The target is a bacterial metal-sulfur cluster assembly factor.

Target sequence: MTKEKILQSLKKIVDPELGINIVDLGLIYKIDIDQKKKTVKVVMTLTTPFCPFNNYLIEQVKDTLNNFKFGKVNLQLTFDPPWDPEMMNSELKKKIKVNQSKIHESFKKPKRKKR

Starting nanobody, numbered sequentially along the chain: DVQLVESGGGVVQPGGSLRLSCVASGYSIRNLTLGWYRQAPGKEREKVAHITSDGIIDYADSAKGRFTISRDESKNTVYLQMNSLRPEDTAAYYCRAFRLRRLAEYWGQGTLVTVSS

Predicted complex (target, then binder):
Amino acid sequence: MTKEKILQSLKKIVDPELGINIVDLGLIYKIDIDQKKKTVKVVMTLTTPFCPFNNYLIEQVKDTLNNFKFGKVNLQLTFDPPWDPEMMNSELKKKIKVNQSKIHESFKKPKRKKR
Amino acid sequence: DVQLVESGGGVVQPGGSLRLSCVASGYSIRNLTLGWYRQAPGKEREKVAHITSDGIIDYADSAKGRFTISRDESKNTVYLQMNSLRPEDTAAYYCRAFRLRRLAEYWGQGTLVTVSS
């Protein structure tokens, strides 16, 4: 059992509000596999601790890990560090719409003066 | 949509303090992730601090123990209290808001902080 196979299975878990899988969102902080003990530890976060879908996401992760027939599965939820949009994968970050404030008019190149 | 206006920058001696403000309009900050970033001349922009919509705070190592991010929902404003300022804190400071459901980020125009003898 490999970290990559676990990640591919976790990509099937989609945040219901965002329509984006939890791996691309950057919610999986760490995957540690002990091959000798057949154990796995997963450290994950959520975009916010008070989302109504949090229990659903946690249970989906547990169910996915249990399908790998580890002798022990440890799922740790943390908000240290809290989730940050920079944690999203690079393809998803390219889709972020960037807006600059309009209150501070940029100093534009002066228009050519007519004489 | 969301507009951000920073203020409170200026020139201060080493060891001094400044309080930056970022007033948001067009959307309530209670539903935003808000942060302070800075860019020194010739360097990439870096995070200083952020606060989630639920009030969870993270600081860059360079800011920890000296800077405090806070917010006031009634004024729709996020603050950065900067104490024990050093010359290396000299930078343009930017307020950022992130609106997750829109996958959108918003930047203010910045406010300049200069720490000089």

All structures and binding effects described here are computed, and none has been measured in the laboratory.

The first mutant carries Y106→Q in the binder's CDR3 loop, where the tyrosine rests against target N99. It is predicted to bind more weakly than the starting sequence, which remains the working design. No reliable pose emerges, so the value of an aromatic ring against N99 can only be inferred.

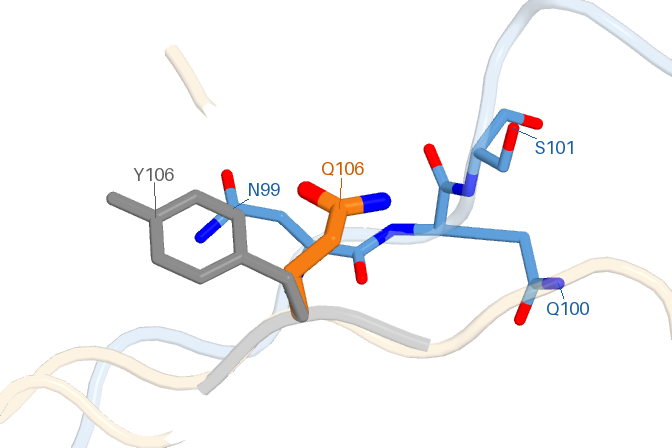
Y106→Q overlaid on the starting pose near target N99, Q100 and S101, with the old side chain gray, the new one orange and target residues blue. Each close-up shows one of several predicted models, with close polar atoms joined by dashes; a bond that most other predictions lack is treated as absent in the text.

T33→I changes a CDR1 threonine that has no steady contact with the target. The modelled interaction gets much stronger, and the swap enters the working design. The isoleucine lies against target W83 and P85. Replacing a hydroxyl with a larger hydrocarbon group probably lets this position reach and cover the two nonpolar rings.

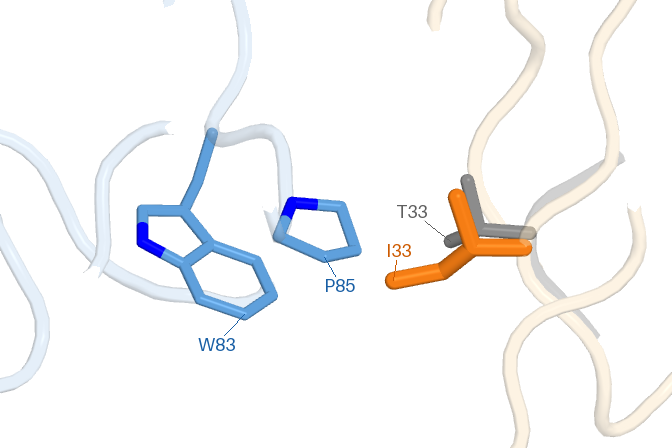
T33→I beside target W83 and P85.

D54→I replaces a CDR2 aspartate that hydrogen-bonds to target T48 and sits against P49 and F50. The mutant is predicted to bind much more weakly and is dropped. Isoleucine keeps the P49 and F50 contacts but loses the hydrogen bond, and new framework contacts with target Q100 and H104 do not compensate. A bulky, branched residue may fit this part of the loop poorly.

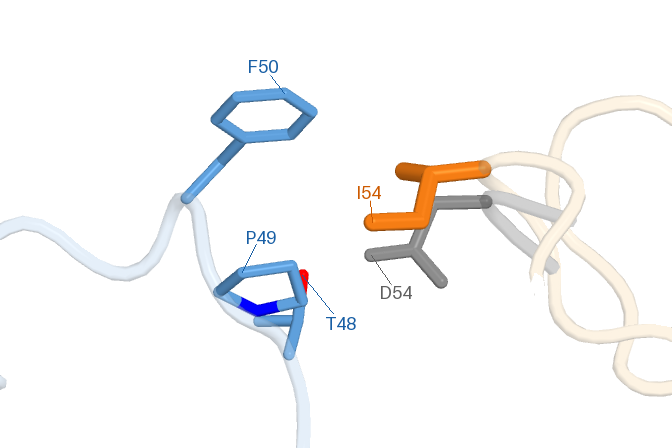
D54→I beside target T48, P49 and F50.

In T52→M + R96→W + L103→P, the old threonine touches target P82 and the arginine forms salt bridges with target D84 and E86. The leucine meets target I20 and shares a backbone hydrogen bond with target K97. This mutant is far inferior by the score and is set aside. It cannot be placed reliably. Tryptophan removes a complementary charge and proline lacks a backbone NH, but neither effect is isolated.

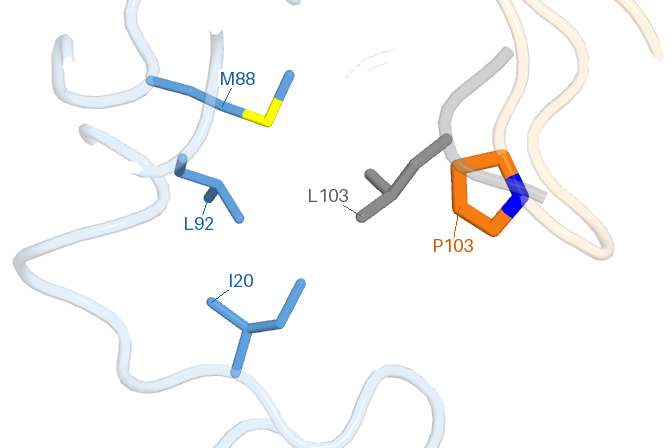
L103→P overlaid on the working design's pose near target I20, M88 and L92.

L100→H + L103→D + Y106→V alters CDR3, where L100 lies against target L18, T47 and W83, L103 meets target I20 and K97, and Y106 touches target N99. The modelled interaction gets much weaker, leaving the working design unchanged. The pose is uncertain, though putting polar groups against largely nonpolar surfaces is a plausible cost.

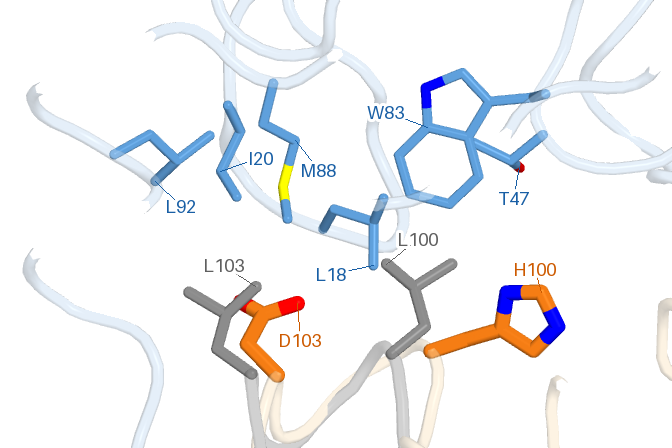
L100→H and L103→D overlaid on the working design's pose near target L18, I20, T47, W83, M88 and L92.

F98→T replaces the CDR3 ring that sits among target P85, M88 and I96. Predicted binding is much weaker, and the phenylalanine stays. No dependable pose is found. Threonine is probably too small and polar to fill this hydrophobic patch.

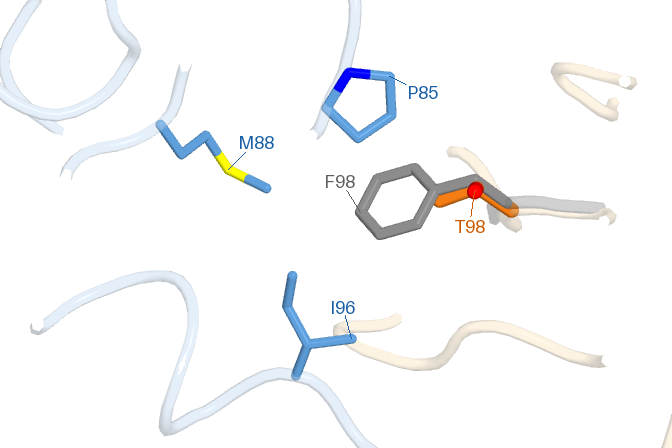
F98→T overlaid on the working design's pose near target P85, M88 and I96.

S53→Q + I57→T + L103→M spans two binder loops. S53 has no steady contact, I57 only grazes target P82, and L103 meets target I20 and the K97 backbone. The mutant is predicted to bind more tightly and becomes the working design. Methionine keeps the backbone bond and trades I20 for target M88 and L92. Binder Q53 brushes target T47 and T48, T57 stays marginal, and binder I56 loses target P49. The flexible methionine may suit its nonpolar neighbors, although the gain belongs to the swaps as a group.

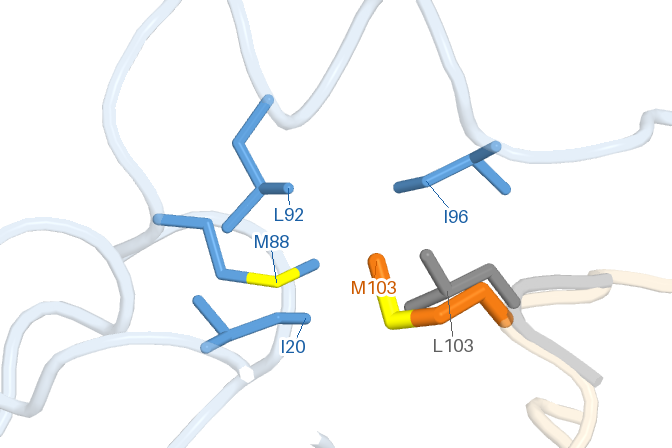
L103→M beside target I20, M88, L92 and I96.

E105→I changes a CDR3 glutamate that lies against target I96 and V98 and pairs through its backbone with target K97 and N99. Predicted binding is about the same, so the glutamate is retained. Isoleucine preserves the backbone bonds and the I96 contact but loses V98. Elsewhere, binder F98 gains target W83, and binder K47 loses its salt bridge to target D84. The backbone seems to matter more here than the side chain.

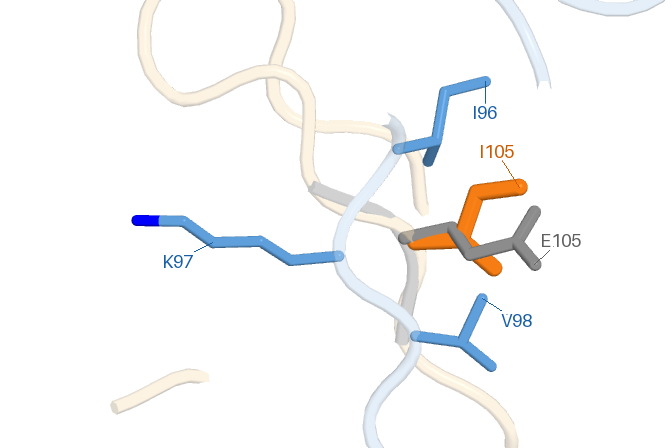
E105→I beside target I96, K97 and V98.

D54→A + I56→V + M103→T shortens three binder side chains. The aspartate contacts target T48, P49 and F50, the isoleucine target F79 and P82, and the methionine target M88, L92 and K97. The mutant is far inferior by the score and is not kept. It has no trustworthy pose. Reduced nonpolar contact at positions 56 and 103 is one possible cause.

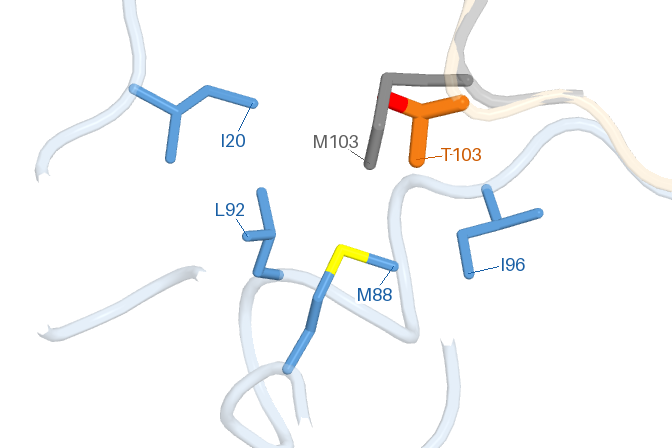
M103→T overlaid on the working design's pose near target I20, M88, L92 and I96.

D54→Q + F98→T + M103→I replaces the same aspartate and methionine, along with the ring that contacts target P85, M88 and I96. The modelled interaction gets much weaker, and the working design stands. The new contacts cannot be assigned with confidence. Because F98→T causes a large loss alone, it may suffice to explain this one.

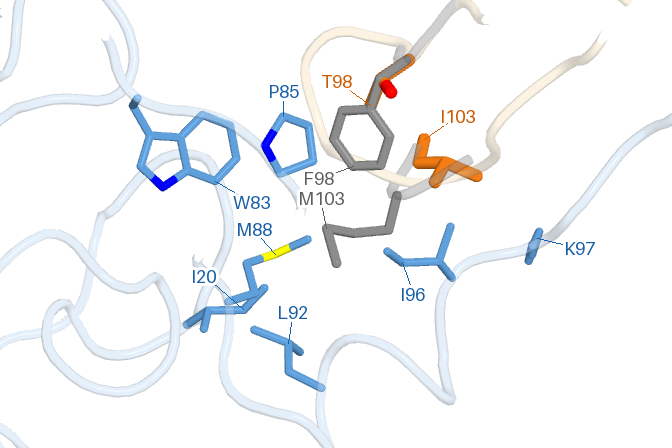
M103→I and F98→T overlaid on the working design's pose near target residues including W83, P85, M88, L92 and I96.

D54→Y puts an aromatic ring in place of the aspartate beside target T48, P49 and F50. The mutant is predicted to bind more weakly and is discarded. Tyrosine still hydrogen-bonds to T48 and lies against all three residues, while binder I56 loses target F79. A bond to T48 is evidently not enough, and added bulk may disturb the neighboring loop.

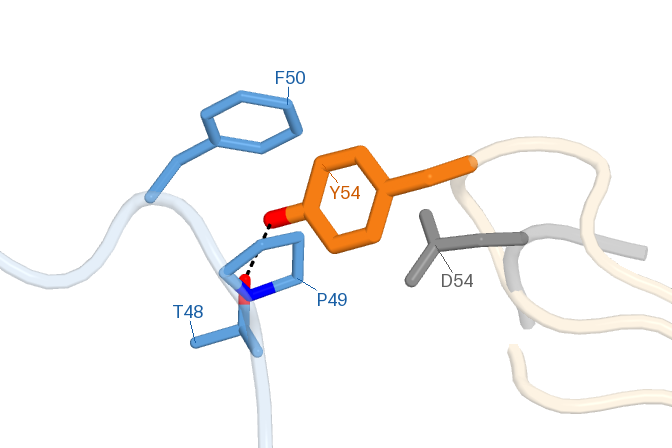
D54→Y beside target T48, P49 and F50.

R96→F replaces a CDR3 arginine that, in the current working design, makes only glancing contact with target D84, P85 and E86. Predicted binding is much weaker, so the arginine stays. The mutant has no reliable pose, and such light contacts do not explain the loss. The positive charge may complement the two acidic residues even without a steady salt bridge.

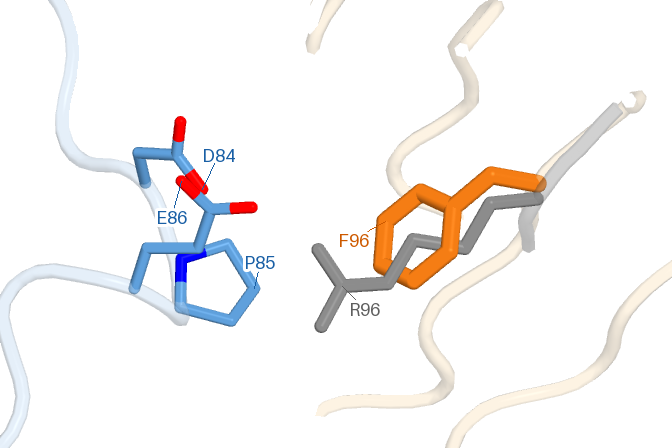
R96→F overlaid on the working design's pose near target D84, P85 and E86.

In I33→Q + F98→P + A104→V, the isoleucine covers target W83 and P85, the phenylalanine meets target P85, M88 and I96, and the alanine skims target I96, K97 and N99. The mutant is far inferior by the score and is dropped. Its placement is unresolved. Losing both hydrophobic side chains around P85 is a likely cause, and proline may also distort CDR3.

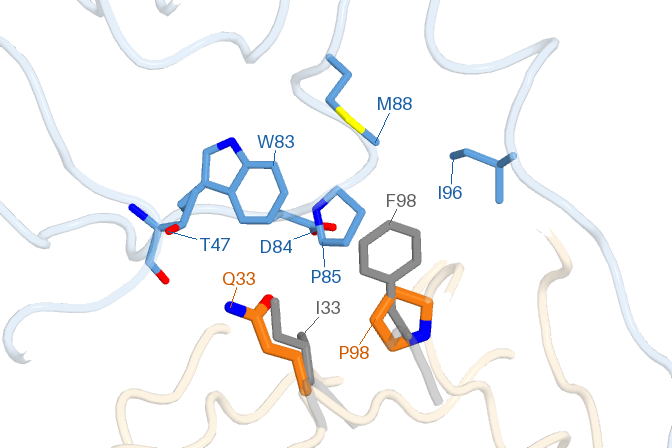
F98→P and I33→Q overlaid on the working design's pose near target T47, W83, D84, P85, M88 and I96.

D58→L + E105→L + Y106→F makes three binder positions less polar. The aspartate touches target P82, the glutamate runs along target I96 to N99, and the tyrosine rests on N99. The modelled interaction gets weaker, and the swaps are not adopted. The new residues keep these contacts, and L58 adds target P81. Binder K47 gains a salt bridge to target E86 and binder F98 gains target W83, but binder I33 loses target P85 and binder H50 loses its bond to the W83 backbone. These mixed shifts point to no single cause.

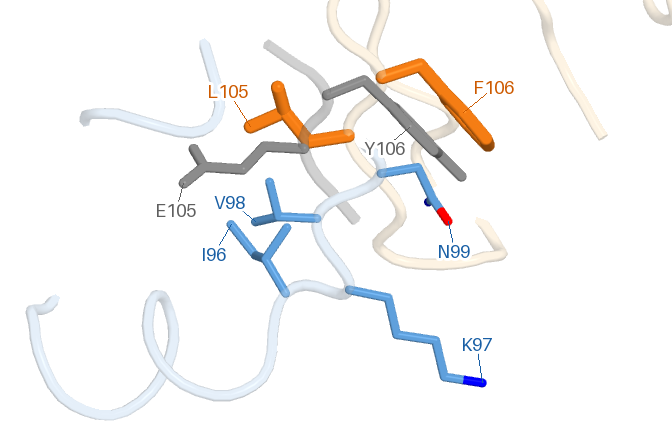
E105→L and Y106→F beside target I96, K97, V98 and N99.

T52→N + D54→G + D58→A lies within CDR2, where T52 and D58 touch target P82 and D54 contacts target T48, P49 and F50. The mutant is predicted to bind more tightly and becomes the working design. N52 and A58 still meet P82, while glycine gives up the T48 bond and only brushes P49 and F50. Binder H50 now lies against P82 and bonds to its backbone instead of that of target W83, and binder K47 gains a salt bridge to target E86. Glycine may let the loop settle, and shedding negative charge may help near an acidic surface, but no swap can be credited alone.

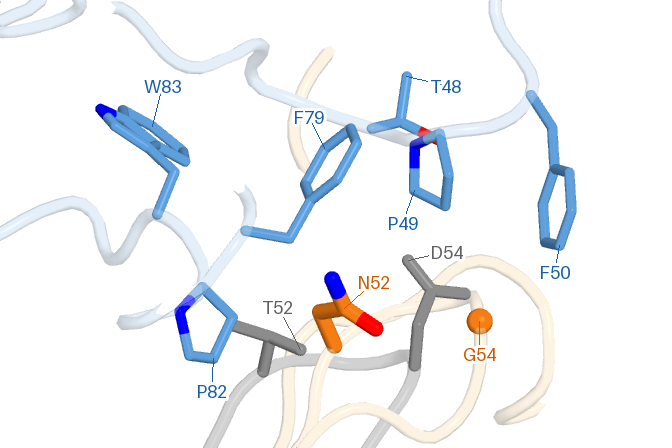
T52→N and D54→G beside target T48, P49, F50, F79, P82 and W83.

E105→L, now on its own, replaces the glutamate that contacts target I96 and V98 and pairs with the K97 and N99 backbone. The modelled interaction is essentially unchanged, and the glutamate stays. Leucine preserves all these contacts and adds a further backbone bond to N99. As with isoleucine, the result suggests that the charge here is dispensable.

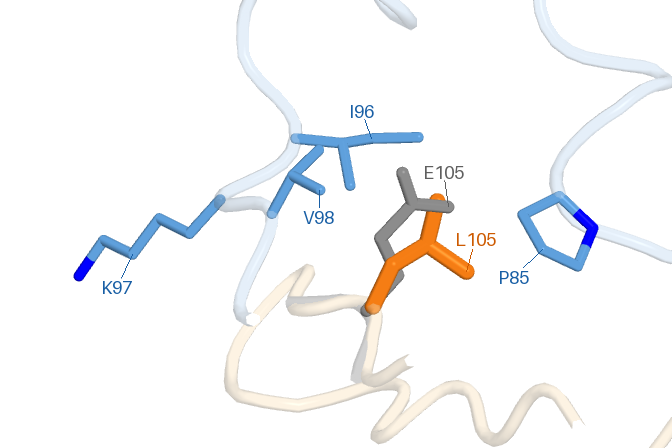
E105→L beside target P85, I96, K97 and V98.

In N52→K + I56→V + E105→Q, the asparagine touches target P82, the isoleucine touches target F79 and P82, and the glutamate follows target I96 to N99. The mutant is predicted to bind much more weakly and is set aside. No convincing pose is obtained. Since position 105 tolerates other residues, the long, charged lysine or the shorter valine is the likelier cause.

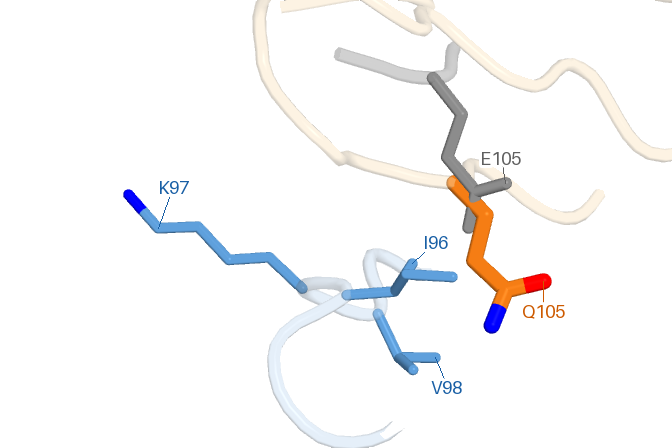
E105→Q overlaid on the working design's pose near target I96, K97 and V98.

T57→N changes a CDR2 residue that only grazes target P82. The mutant is about equal by the score, and the threonine is retained. Asparagine is just as peripheral, although binder Q109 gains contact with target I103. Position 57 probably contributes little to the interface.

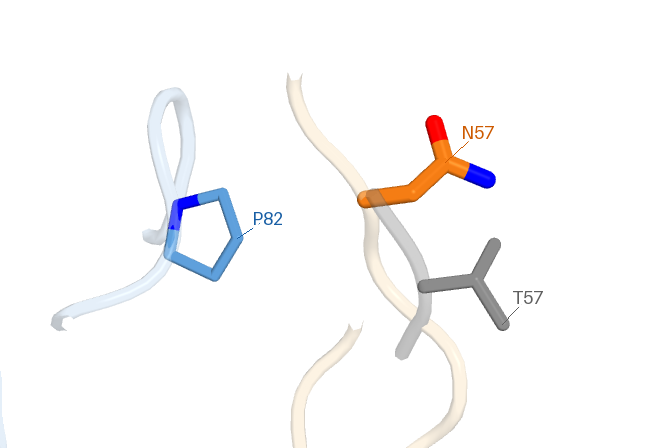
T57→N beside target P82.

The best design overall carries T33→I + T52→N + S53→Q + D54→G + I57→T + D58→A + L103→M. It is predicted to bind much more tightly than the starting nanobody, and its interface is modelled with confidence.

Final sequence: DVQLVESGGGVVQPGGSLRLSCVASGYSIRNLILGWYRQAPGKEREKVAHINQGGITAYADSAKGRFTISRDESKNTVYLQMNSLRPEDTAAYYCRAFRLRRMAEYWGQGTLVTVSS

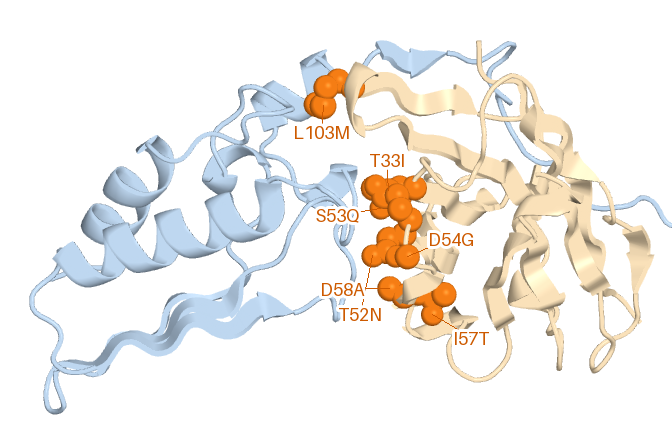
The final complex, with the target pale blue, the binder pale orange and the side chains that differ from the start as orange spheres.

The predictions favor a binder that covers the nonpolar surface around target W83 and P85. This takes isoleucine at binder position 33 and the ring of F98, accompanied by L100 against target L18, T47 and W83 and a flexible hydrophobic residue at 103 against target M88. The backbones of binder residues 103, 105 and 107 pair with target K97 and N99. Position 105 accepts glutamate, leucine or isoleucine, whereas 106 fares better as tyrosine than as glutamine. Positive charge suits the target's acidic residues, with binder R96 facing D84, binder K47 facing D84 and E86, and binder R101 facing E17. In CDR2, the favored combination keeps I56 against target F79 and P82, with asparagine at 52, glutamine at 53, glycine at 54 and alanine at 58. The predictions disfavor bulky residues at 54, a small polar residue at 98 and an aromatic replacement for R96. With less certainty, because these swaps occur only in groups, they also disfavor shortening I56, polar residues at 33, 100 or 103, and proline at 98 or 103.